Designing a nanobody against the RsbRD N-terminal domain

The target is a bacterial protein containing the N-terminal domain of the RsbT co-antagonist RsbRD. Its site is mostly helical, with hydrophobic patches among charged residues and loops.

Target sequence: MSSPQQVRDITLESLLSQKKSAIVRRWLDAILETYPADTAKFLKAQKNQFANPVGSMISEGIEGLFEGILNRMDPEKVSPFLDRVIRIRAVQDFTPTQAIAFVFVLKRLIREELGSDIQKHQLSDELLSIESRIDGLALLSFDIYMKCREQVYEIRATEWKNRLFRLLQKTNMIGEIPEEQPDPKDTNIDSLNEVR

Starting nanobody: QVQLQESGGGLVQPGGSLRLSCAASGFSIILYIMNWVRQAPEKGLEWVSAIIAVLDLTYYKDSVKGRFTVSRDNAKNTLYLQMNSLKPEDAAQYYCAKFEITPRSGSFYRGQGTQVTVSS

The two are predicted to dock like this:
Amino acid sequence: MSSPQQVRDITLESLLSQKKSAIVRRWLDAILETYPADTAKFLKAQKNQFANPVGSMISEGIEGLFEGILNRMDPEKVSPFLDRVIRIRAVQDFTPTQAIAFVFVLKRLIREELGSDIQKHQLSDELLSIESRIDGLALLSFDIYMKCREQVYEIRATEWKNRLFRLLQKTNMIGEIPEEQPDPKDTNIDSLNEVR
Amino acid sequence: QVQLQESGGGLVQPGGSLRLSCAASGFSIILYIMNWVRQAPEKGLEWVSAIIAVLDLTYYKDSVKGRFTVSRDNAKNTLYLQMNSLKPEDAAQYYCAKFEITPRSGSFYRGQGTQVTVSS
């Protein structure tokens, strides 16, 4: 015979919602600390977002990402917020570690802000579930990062090829040869017939 | 050298439209985060929109979302801002800006700007 239970159990989602502002603020700070000190100060100080689109886009991205994790959204629906942060950092020439490590920082921040409450309310299984989802987002972040870097490298290679072709055309050393640049000293040779 | 030249500003009535242009030279706009920022009298610079051309991603300040559209023409190395449903609070000097922010450095570079005036 169980007596009626009218007390609502504390959920991990309710604890995360209570601490959202503190966690997201610390999370933003951790991301901005990956920039040089003067740049980090600038990005943190621009509260009205004057000339600070990078800080604003990162802040909005992690806000949406946190809400998506909190609300157990499918990875597909969370991906746009993750894309926002990762693609910006990939364009800024961060290494994979620098660009992606912030995803793992969220796990540390959750444990620091809520560790005692999680233990008090016996929410360890729920925490492991959220941390597993965060790990999945870190893997997705790597996929996003690599695709962005491939696009950046492709554009740089094409621009380099186009610059070389324009230079060689201006000197009348070649026609429009799309693949190989002949040695300028040997410009009389049809490059389609060369194996070099 | 890096040069940015804005044009297309002018006087419009509330609800009107303008299209701003920003011609860039000395660098490829594809490889950088390009921005539109604005400055009203007695105010600081305000970020309006950004484009990451290599990823075909665009971002907007909430107050202009749905009214402004940033775009580019890679062959002309030119950035555009289409501004529709203009309001008096949109009146400002508009600049395009190259933010070169990396783990090693940060720099801000803009042109001379173009004036947008909205009056009845």
């Amino acid at each position: 015979m169980s007596s009626p239970q009218q007390v609502r159990d504390i959920t991990l989602e309710s604890l995360l919602s209570q601490k959202k502002s503190a966690i997201v603020r610390r999370w933003l700070d951790a991301i901005l600390e990956t920039y040089p000190a003067d740049t980090a100060k600038f990005l943190k100080a621009q509260k009205n977002q004057f000339a600070n689109p990078v800080g604003s886009m990162i802040s909005e991205g992690i806000e949406g990402l946190f809400e998506g994790i909190l609300n157990r959204m499918d990875p597909e629906k969370v991906s746009p917020f993750l894309d926002r942060v990762i693609r910006i950092r990939a364009v800024q020439d961060f290494t994979p570690t620098q660009a992606i490590a912030f995803v793992f920082v969220l796990k540390r921040l959750i444990r620091e802000e809520l560790g005692s409450d999680i233990q008090k309310h016996q929410l360890s299984d729920e925490l492991l579930s959220i941390e597993s989802r965060i790990d999945g987002l870190a893997l997705l972040s790597f996929d996003i990062y690599m695709k962005c870097r491939e696009q950046v490298y492709e554009i740089r290679a094409t621009e380099w090829k186009n610059r070389l072709f324009r230079l060689l055309q201006k000197t009348n050393m070649i026609g429009e040869i799309p693949e190989e640049q002949p040695d300028p000293k040997d410009t009389n040779i049809d490059s389609l017939n060369e194996v070099r | 050298q890096v040069q940015l030249q804005e044009s297309g500003g002018g006087l419009v009535q509330p609800g009107g439209s303008l299209r701003l242009s920003c011609a860039a030279s000395g660098f490829s706009i594809i490889l950088y985060i390009m921005n539109w920022v604005r400055q009203a009298p007695e105010k600081g610079l305000e970020w309006v929109s950004a484009i990451i051309a290599v990823l075909d991603l665009t971002y907007y300040k909430d107050s202009v979302k749905g009214r402004f559209t940033v775009s580019r023409d890679n062959a002309k190395n030119t950035l555009y801002l289409q501004m529709n449903s203009l309001k008096p609070e949109d009146a400002a000097q508009y600049y395009c800006a190259k933010f070169e922010i990396t783990p090693r450095s940060g720099s801000f570079y803009r042109g001379q700007g173009t004036q947008v005036t909205v009056s009845s």

All structures here are predicted, and the binding outcomes are computed from their interfaces rather than measured. Numbering is sequential along each chain, not by an antibody scheme, and every substitution is in the binder.

1. Q: What happens with V to Y at position 54, L to N at 55, P to N at 103 and S to G at 105? V54 touches target Q151, V152 and I155; L55, target R87, V91 and C148; P103, target D93 and F94. S105 grazes target P36 and T39. A: The candidate scores below the start and has no reliable pose. Losing hydrophobic packing at 55 may contribute.

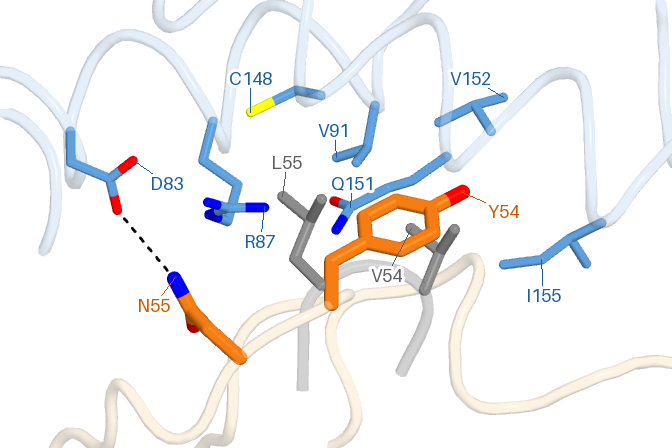
Substitutions V to Y at 54 and L to N at 55 near target R87, V91 and I155, with old side chains gray, new ones orange and target residues blue. Each close-up shows one of several predicted models, with close polar atoms joined by dashes; only those that persist from model to model count as bonds in the text.

2. Q: What about I to W at position 30, I to L at 52, Y to Q at 59 and P to I at 103? The originals touch, respectively, target I155; I88 and V91; M57 and R84; and D93 and F94. A: The predicted loss is large. Without a dependable pose, contacts cannot explain it.

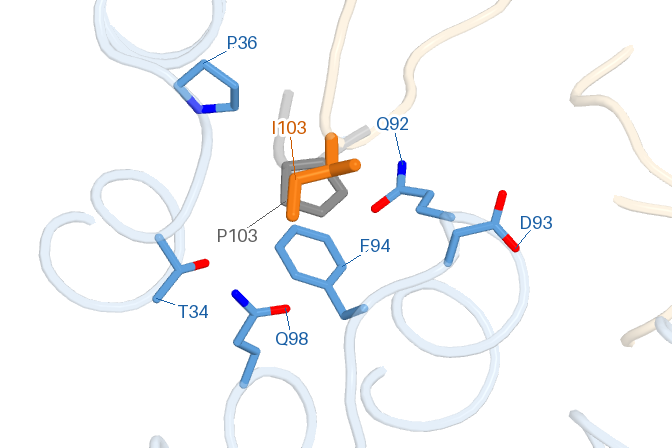
P to I at 103, near target D93 and F94.

3. Q: How do S to N at position 28 and L to I at 55 fare? S28 has no steady contact, while L55 meets target R87, V91 and C148. A: They are predicted to strengthen binding and are carried forward. N28 packs against and hydrogen-bonds to target E159, and I55 gains a backbone hydrogen bond with target R87. Either bond could explain the gain.

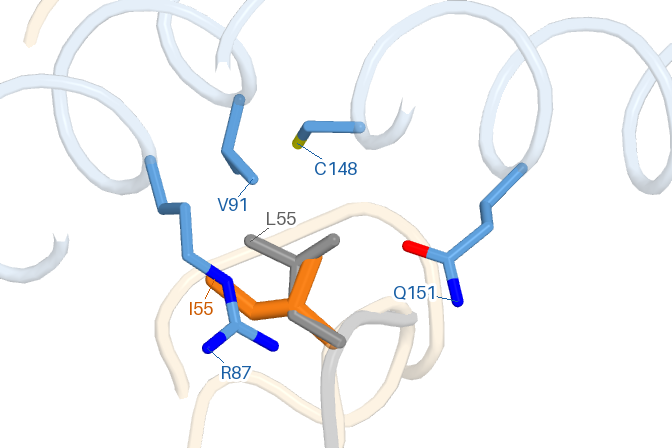
L to I at 55, near target R87, V91 and C148.

4. Q: What follows from S to G at position 105 and G to S at 106, where both originals brush target T39? A: The candidate scores about level with the best design so far and is not kept. The pose shifts and S106 hydrogen-bonds to target T39, but I101 loses that partner, perhaps an even trade.

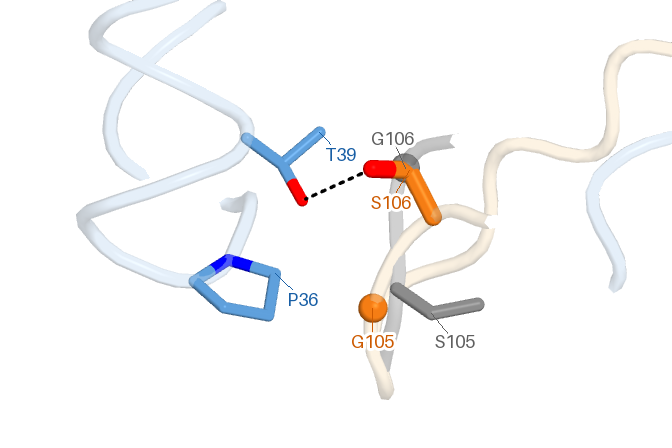
S to G at 105 and G to S at 106, beside target P36 and T39.

5. Q: And S to D at position 105 with G to A at 106, at the same lightly touching edge? A: Predicted binding is essentially unchanged, and neither is kept. A106 takes over contact with target T39 from I101, suggesting that this edge tolerates small residues.

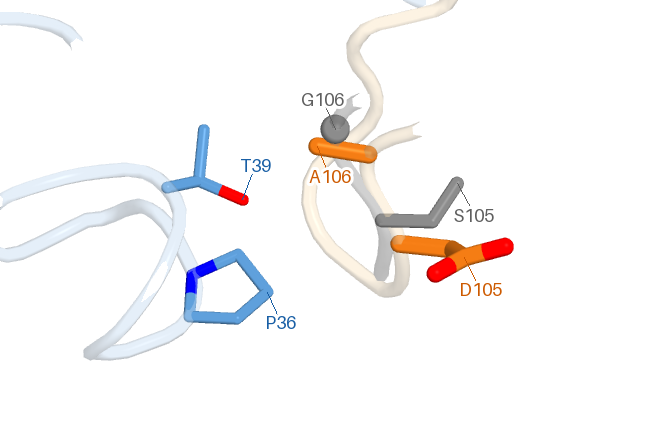
S to D at 105 and G to A at 106, beside target P36 and T39.

6. Q: What comes of L to R at position 31, N to M at 35, I to E at 55 and L to D at 57? L31 touches target I155 and R156, N35 grazes target P53, I55 holds target R87, and L57 now lacks a steady partner. A: They are predicted to weaken binding greatly. No trustworthy pose emerges, possibly because burying charges against hydrophobic surface is costly.

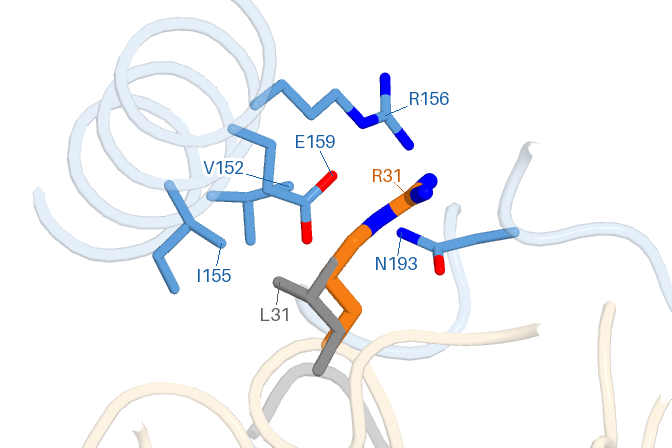
L to R at 31, near target I155 and R156.

7. Q: What about L to D at position 57, Y to K at 59, P to Q at 103 and F to W at 108? Only Y59 and P103 have steady contacts, with target M57 and the target's D93 and F94, respectively. A: This is a predicted loss. D57 and K59 form salt bridges with target R84 and E60, but the pose shifts and N28 leaves target E159, which may outweigh them.

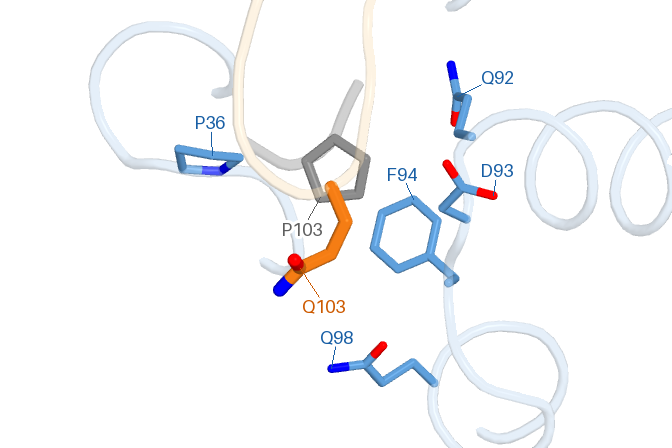
P to Q at 103 near target Q92 and F94, with the old binder laid onto the new pose.

8. Q: N28 hydrogen-bonds to and rests against target E159, while F108 has no steady partner. What do N to S at position 28 and F to H at 108 do? A: They are predicted to diminish binding. S28 keeps the bond but loses the packing, and H108 gains nothing, hinting that asparagine's extra size matters.

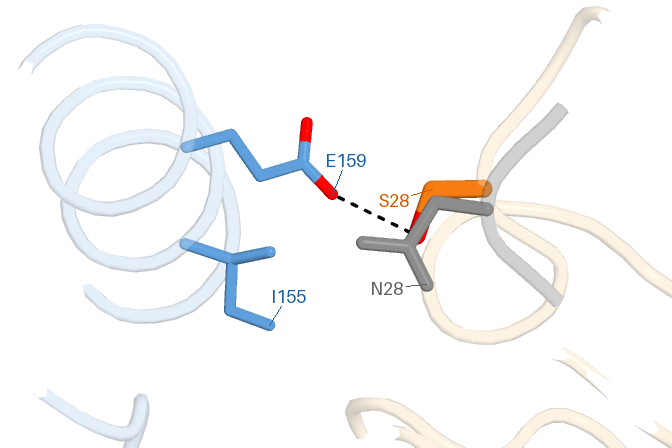
N to S at 28, near target I155 and E159.

9. Q: How about L to Q at position 57, Y to E at 59, I to F at 101 and P to H at 103? L57 has no steady contact; Y59 meets target M57; I101, target Y35, T39 and Q92; P103, target D93 and F94. A: The candidate scores far below the best design so far. Its pose is too uncertain to single out a cause.

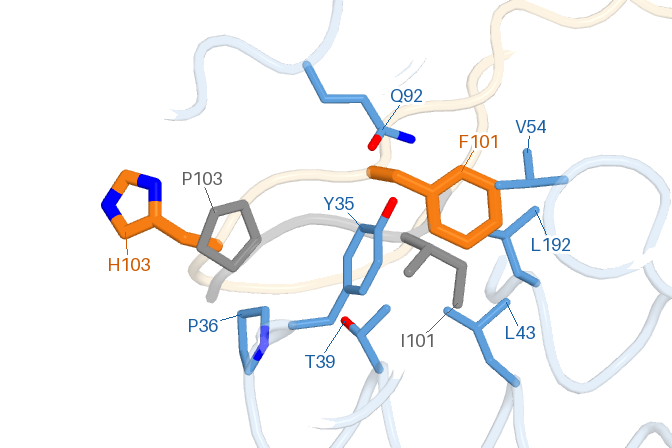
I to F at 101 and P to H at 103, near target Y35, T39 and Q92.

10. Q: What happens with V to L at position 54, I to A at 55, F to H at 99 and F to R at 108? V54 touches target Q151, V152 and I155; I55, target R87; F99, target F42 and V54; F108, nothing steadily. A: Binding is predicted to weaken. In a shifted pose L54 adds target V91, but A55 lacks the backbone hydrogen bond and I101 loses target T39 and Q92, plausibly the greater cost.

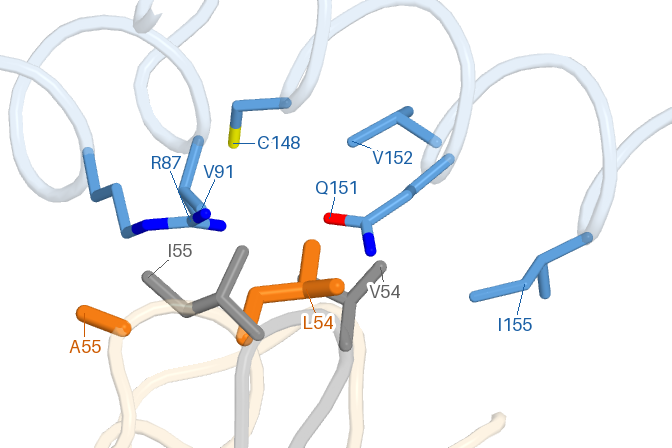
V to L at 54 and I to A at 55, near target R87, V91 and V152.

11. Q: What of P to V at position 103 and S to D at 105? P103 lies against target D93 and F94, and S105 skims target P36 and T39. A: A predicted loss follows. V103 retains only target F94. Since D105 is tolerated in candidate 5, losing proline's fit or rigidity is the likelier cause.

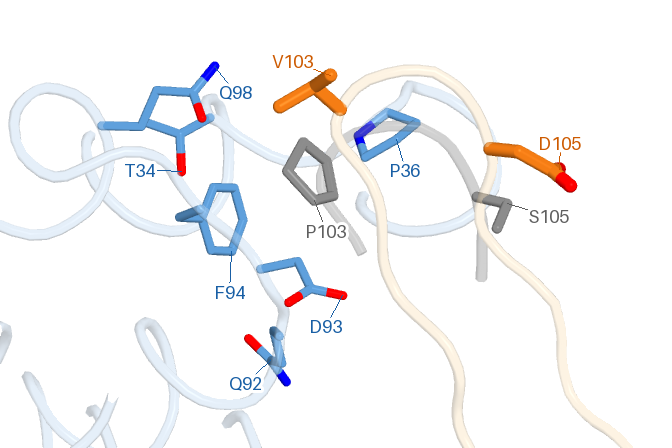
P to V at 103 and S to D at 105, near target P36, D93 and F94.

12. Q: With L57 lacking steady contact and Y59 against target M57, how do L to D at position 57 and Y to M at 59 fare? A: The pair scores below the best design so far. D57 forms a salt bridge with target R84, and M59 touches target M57 and R84, so the contacts do not explain the drop.

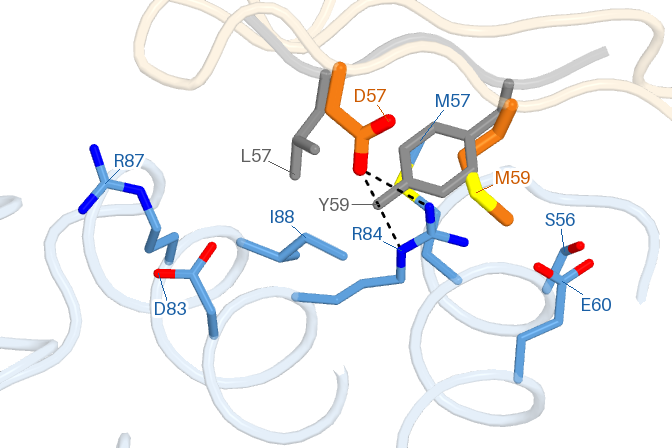
L to D at 57 and Y to M at 59, near target M57 and R84.

13. Q: What about I to L at position 52, F to V at 99, I to V at 101 and F to Y at 108? I52 meets target V91; F99, target F42 and V54; I101, target Y35, T39 and Q92; F108, nothing steadily. A: They are predicted to diminish binding. Y108 reaches target F42, but V99 loses contact and V101 keeps only target Y35, probably underfilling this patch.

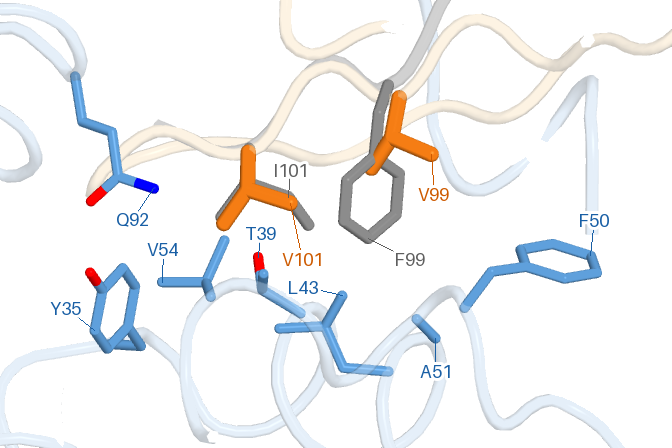
F to V at 99 and I to V at 101, near target Y35 and V54.

14. Q: What comes of I to R at position 30 and I to F at 101? I30 touches target I155, and I101 touches target Y35, T39 and Q92. A: This predicted gain becomes the best design so far. R30 keeps target I155, while F101 spans target Y35, T39, F42, L43 and V54. The ring likely fills this hydrophobic patch better, although it does not rescue candidate 9, and R30 may also contribute.

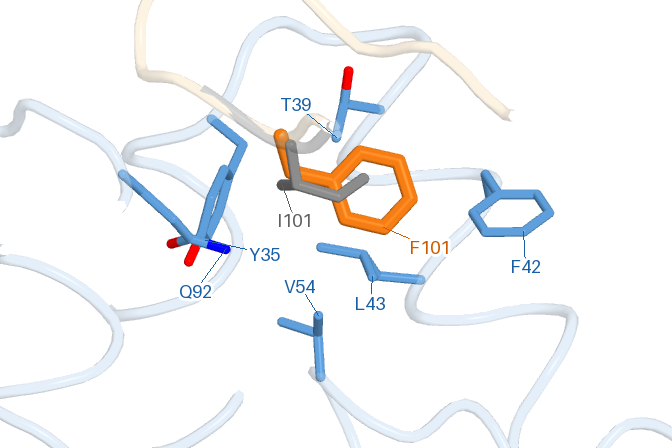
I to F at 101, near target Y35, F42 and L43.

15. Q: How do N to S at position 28 and V to I at 54 fare? N28 holds target E159, and V54 meets target Q151, V152 and I155. A: They are predicted to weaken binding. The pose shifts and I54 keeps the same partners, but S28 again loses packing against target E159, a possible cause shared with candidate 8.

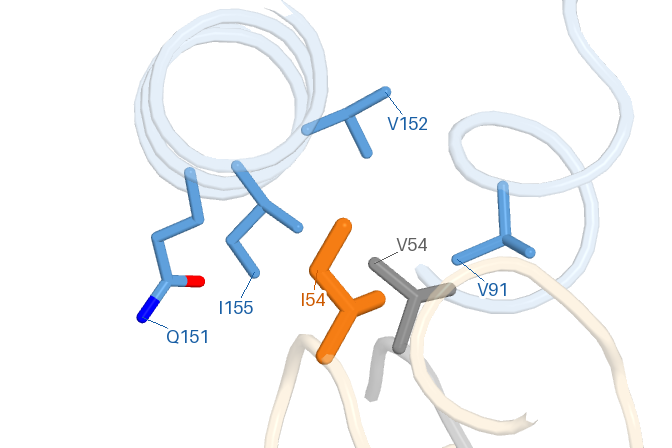
V to I at 54, near target Q151, V152 and I155.

16. Q: What follows from I to L at position 33, A to I at 53, V to L at 54 and F to S at 99? I33 grazes target V54 and Q92, and A53 has no steady partner. Binder V54 meets target Q151, V152 and I155, while F99 now touches target P53. A: The set is predicted to boost binding greatly and is carried forward. L54 touches target Q151 and V152, but the other new residues make little or no contact. The pose shifts, bringing W47 onto target F42, and I52 and I55 onto target I88. Better overall seating may be the reason, though no single substitution can be credited.

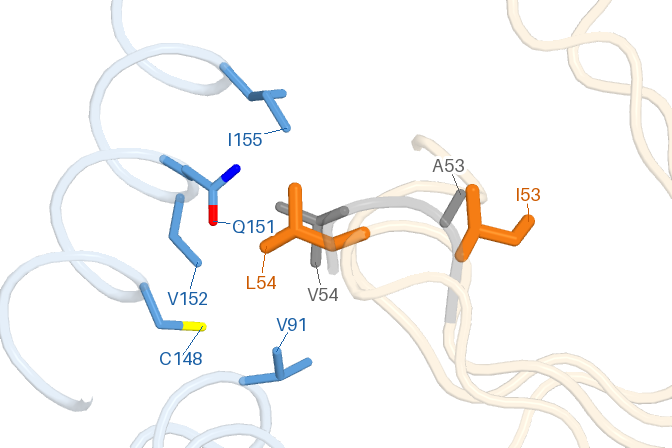
A to I at 53 and V to L at 54, near target V91, Q151 and V152.

17. Q: With N28 on target E159 and L54 on target Q151 and V152, what do N to R at position 28 and L to Y at 54 do? A: They bring a large predicted loss. Y54 hydrogen-bonds to target R156, but the pose moves and R28 only skims target E159 and R163. The lost bond at 28 or tyrosine's bulk may be responsible.

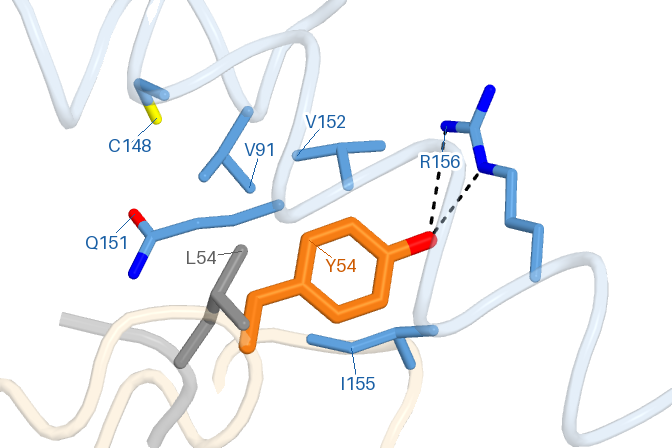
L to Y at 54, near target V152, I155 and R156.

18. Q: What about L to I at position 31 and F to L at 101? L31 touches target V152 and I155, and F101 covers target Y35, T39, F42 and V54. A: The candidate scores below the best design so far. I31 trades target V152 for R156. L101 gains a backbone hydrogen bond with target Q92 but packs only against target V54, suggesting that leucine cannot replace the ring's breadth.

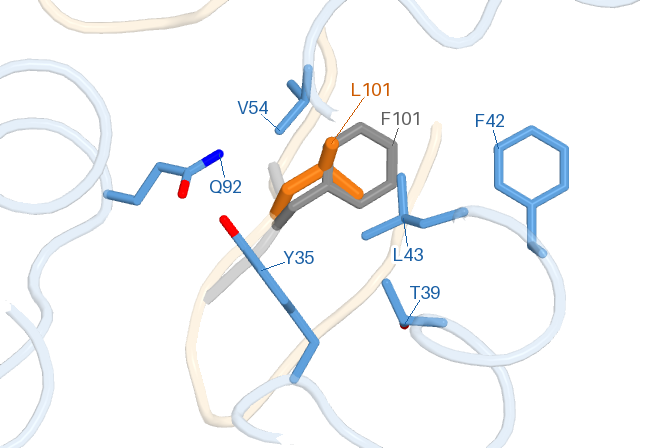
F to L at 101, near target Y35, F42 and V54.

The best design overall is candidate 16, which scores far above the start and has a confidently predicted interface. It carries the new residues N28, R30, L33, I53, L54, I55, S99 and F101.

Final sequence: QVQLQESGGGLVQPGGSLRLSCAASGFNIRLYLMNWVRQAPEKGLEWVSAIIILIDLTYYKDSVKGRFTVSRDNAKNTLYLQMNSLKPEDAAQYYCAKSEFTPRSGSFYRGQGTQVTVSS

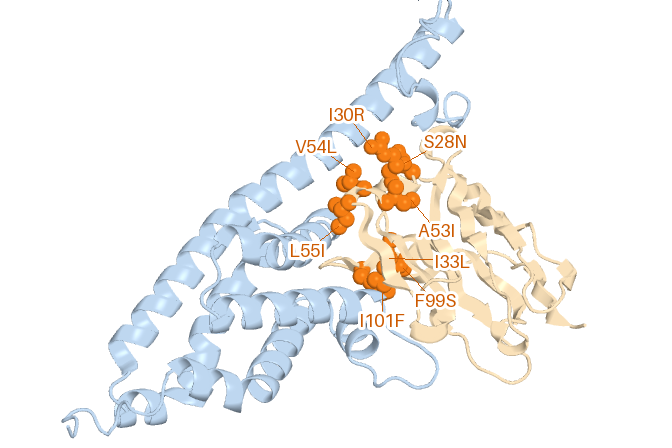
The final complex, with the target pale blue, the binder pale orange and side chains that differ from the start as orange spheres.

The predictions favor a largely hydrophobic binding face with a few polar anchors. In CDR1, that means asparagine at 28 for target E159 and leucine at 31 for target V152 and I155, with R30 lying against target I155 and pairing with target D186. In CDR2, they favor aliphatic side chains at 52, 55 and 57 around target I88, and leucine at 54 against target Q151 and V152. Aromatic Y59 and framework W47 cover the surface around target P53. In CDR3, they favor phenylalanine at 101 for the patch around target Y35 and F42, and proline at 103 against target D93 and F94.

The predictions disfavor candidates that replace N28, Y59 or P103, shrink residue 101, put tyrosine at 54, or place polar residues at 55 or 57, even when new salt bridges form. Because these substitutions always come with others, each warning is an inference from a pattern.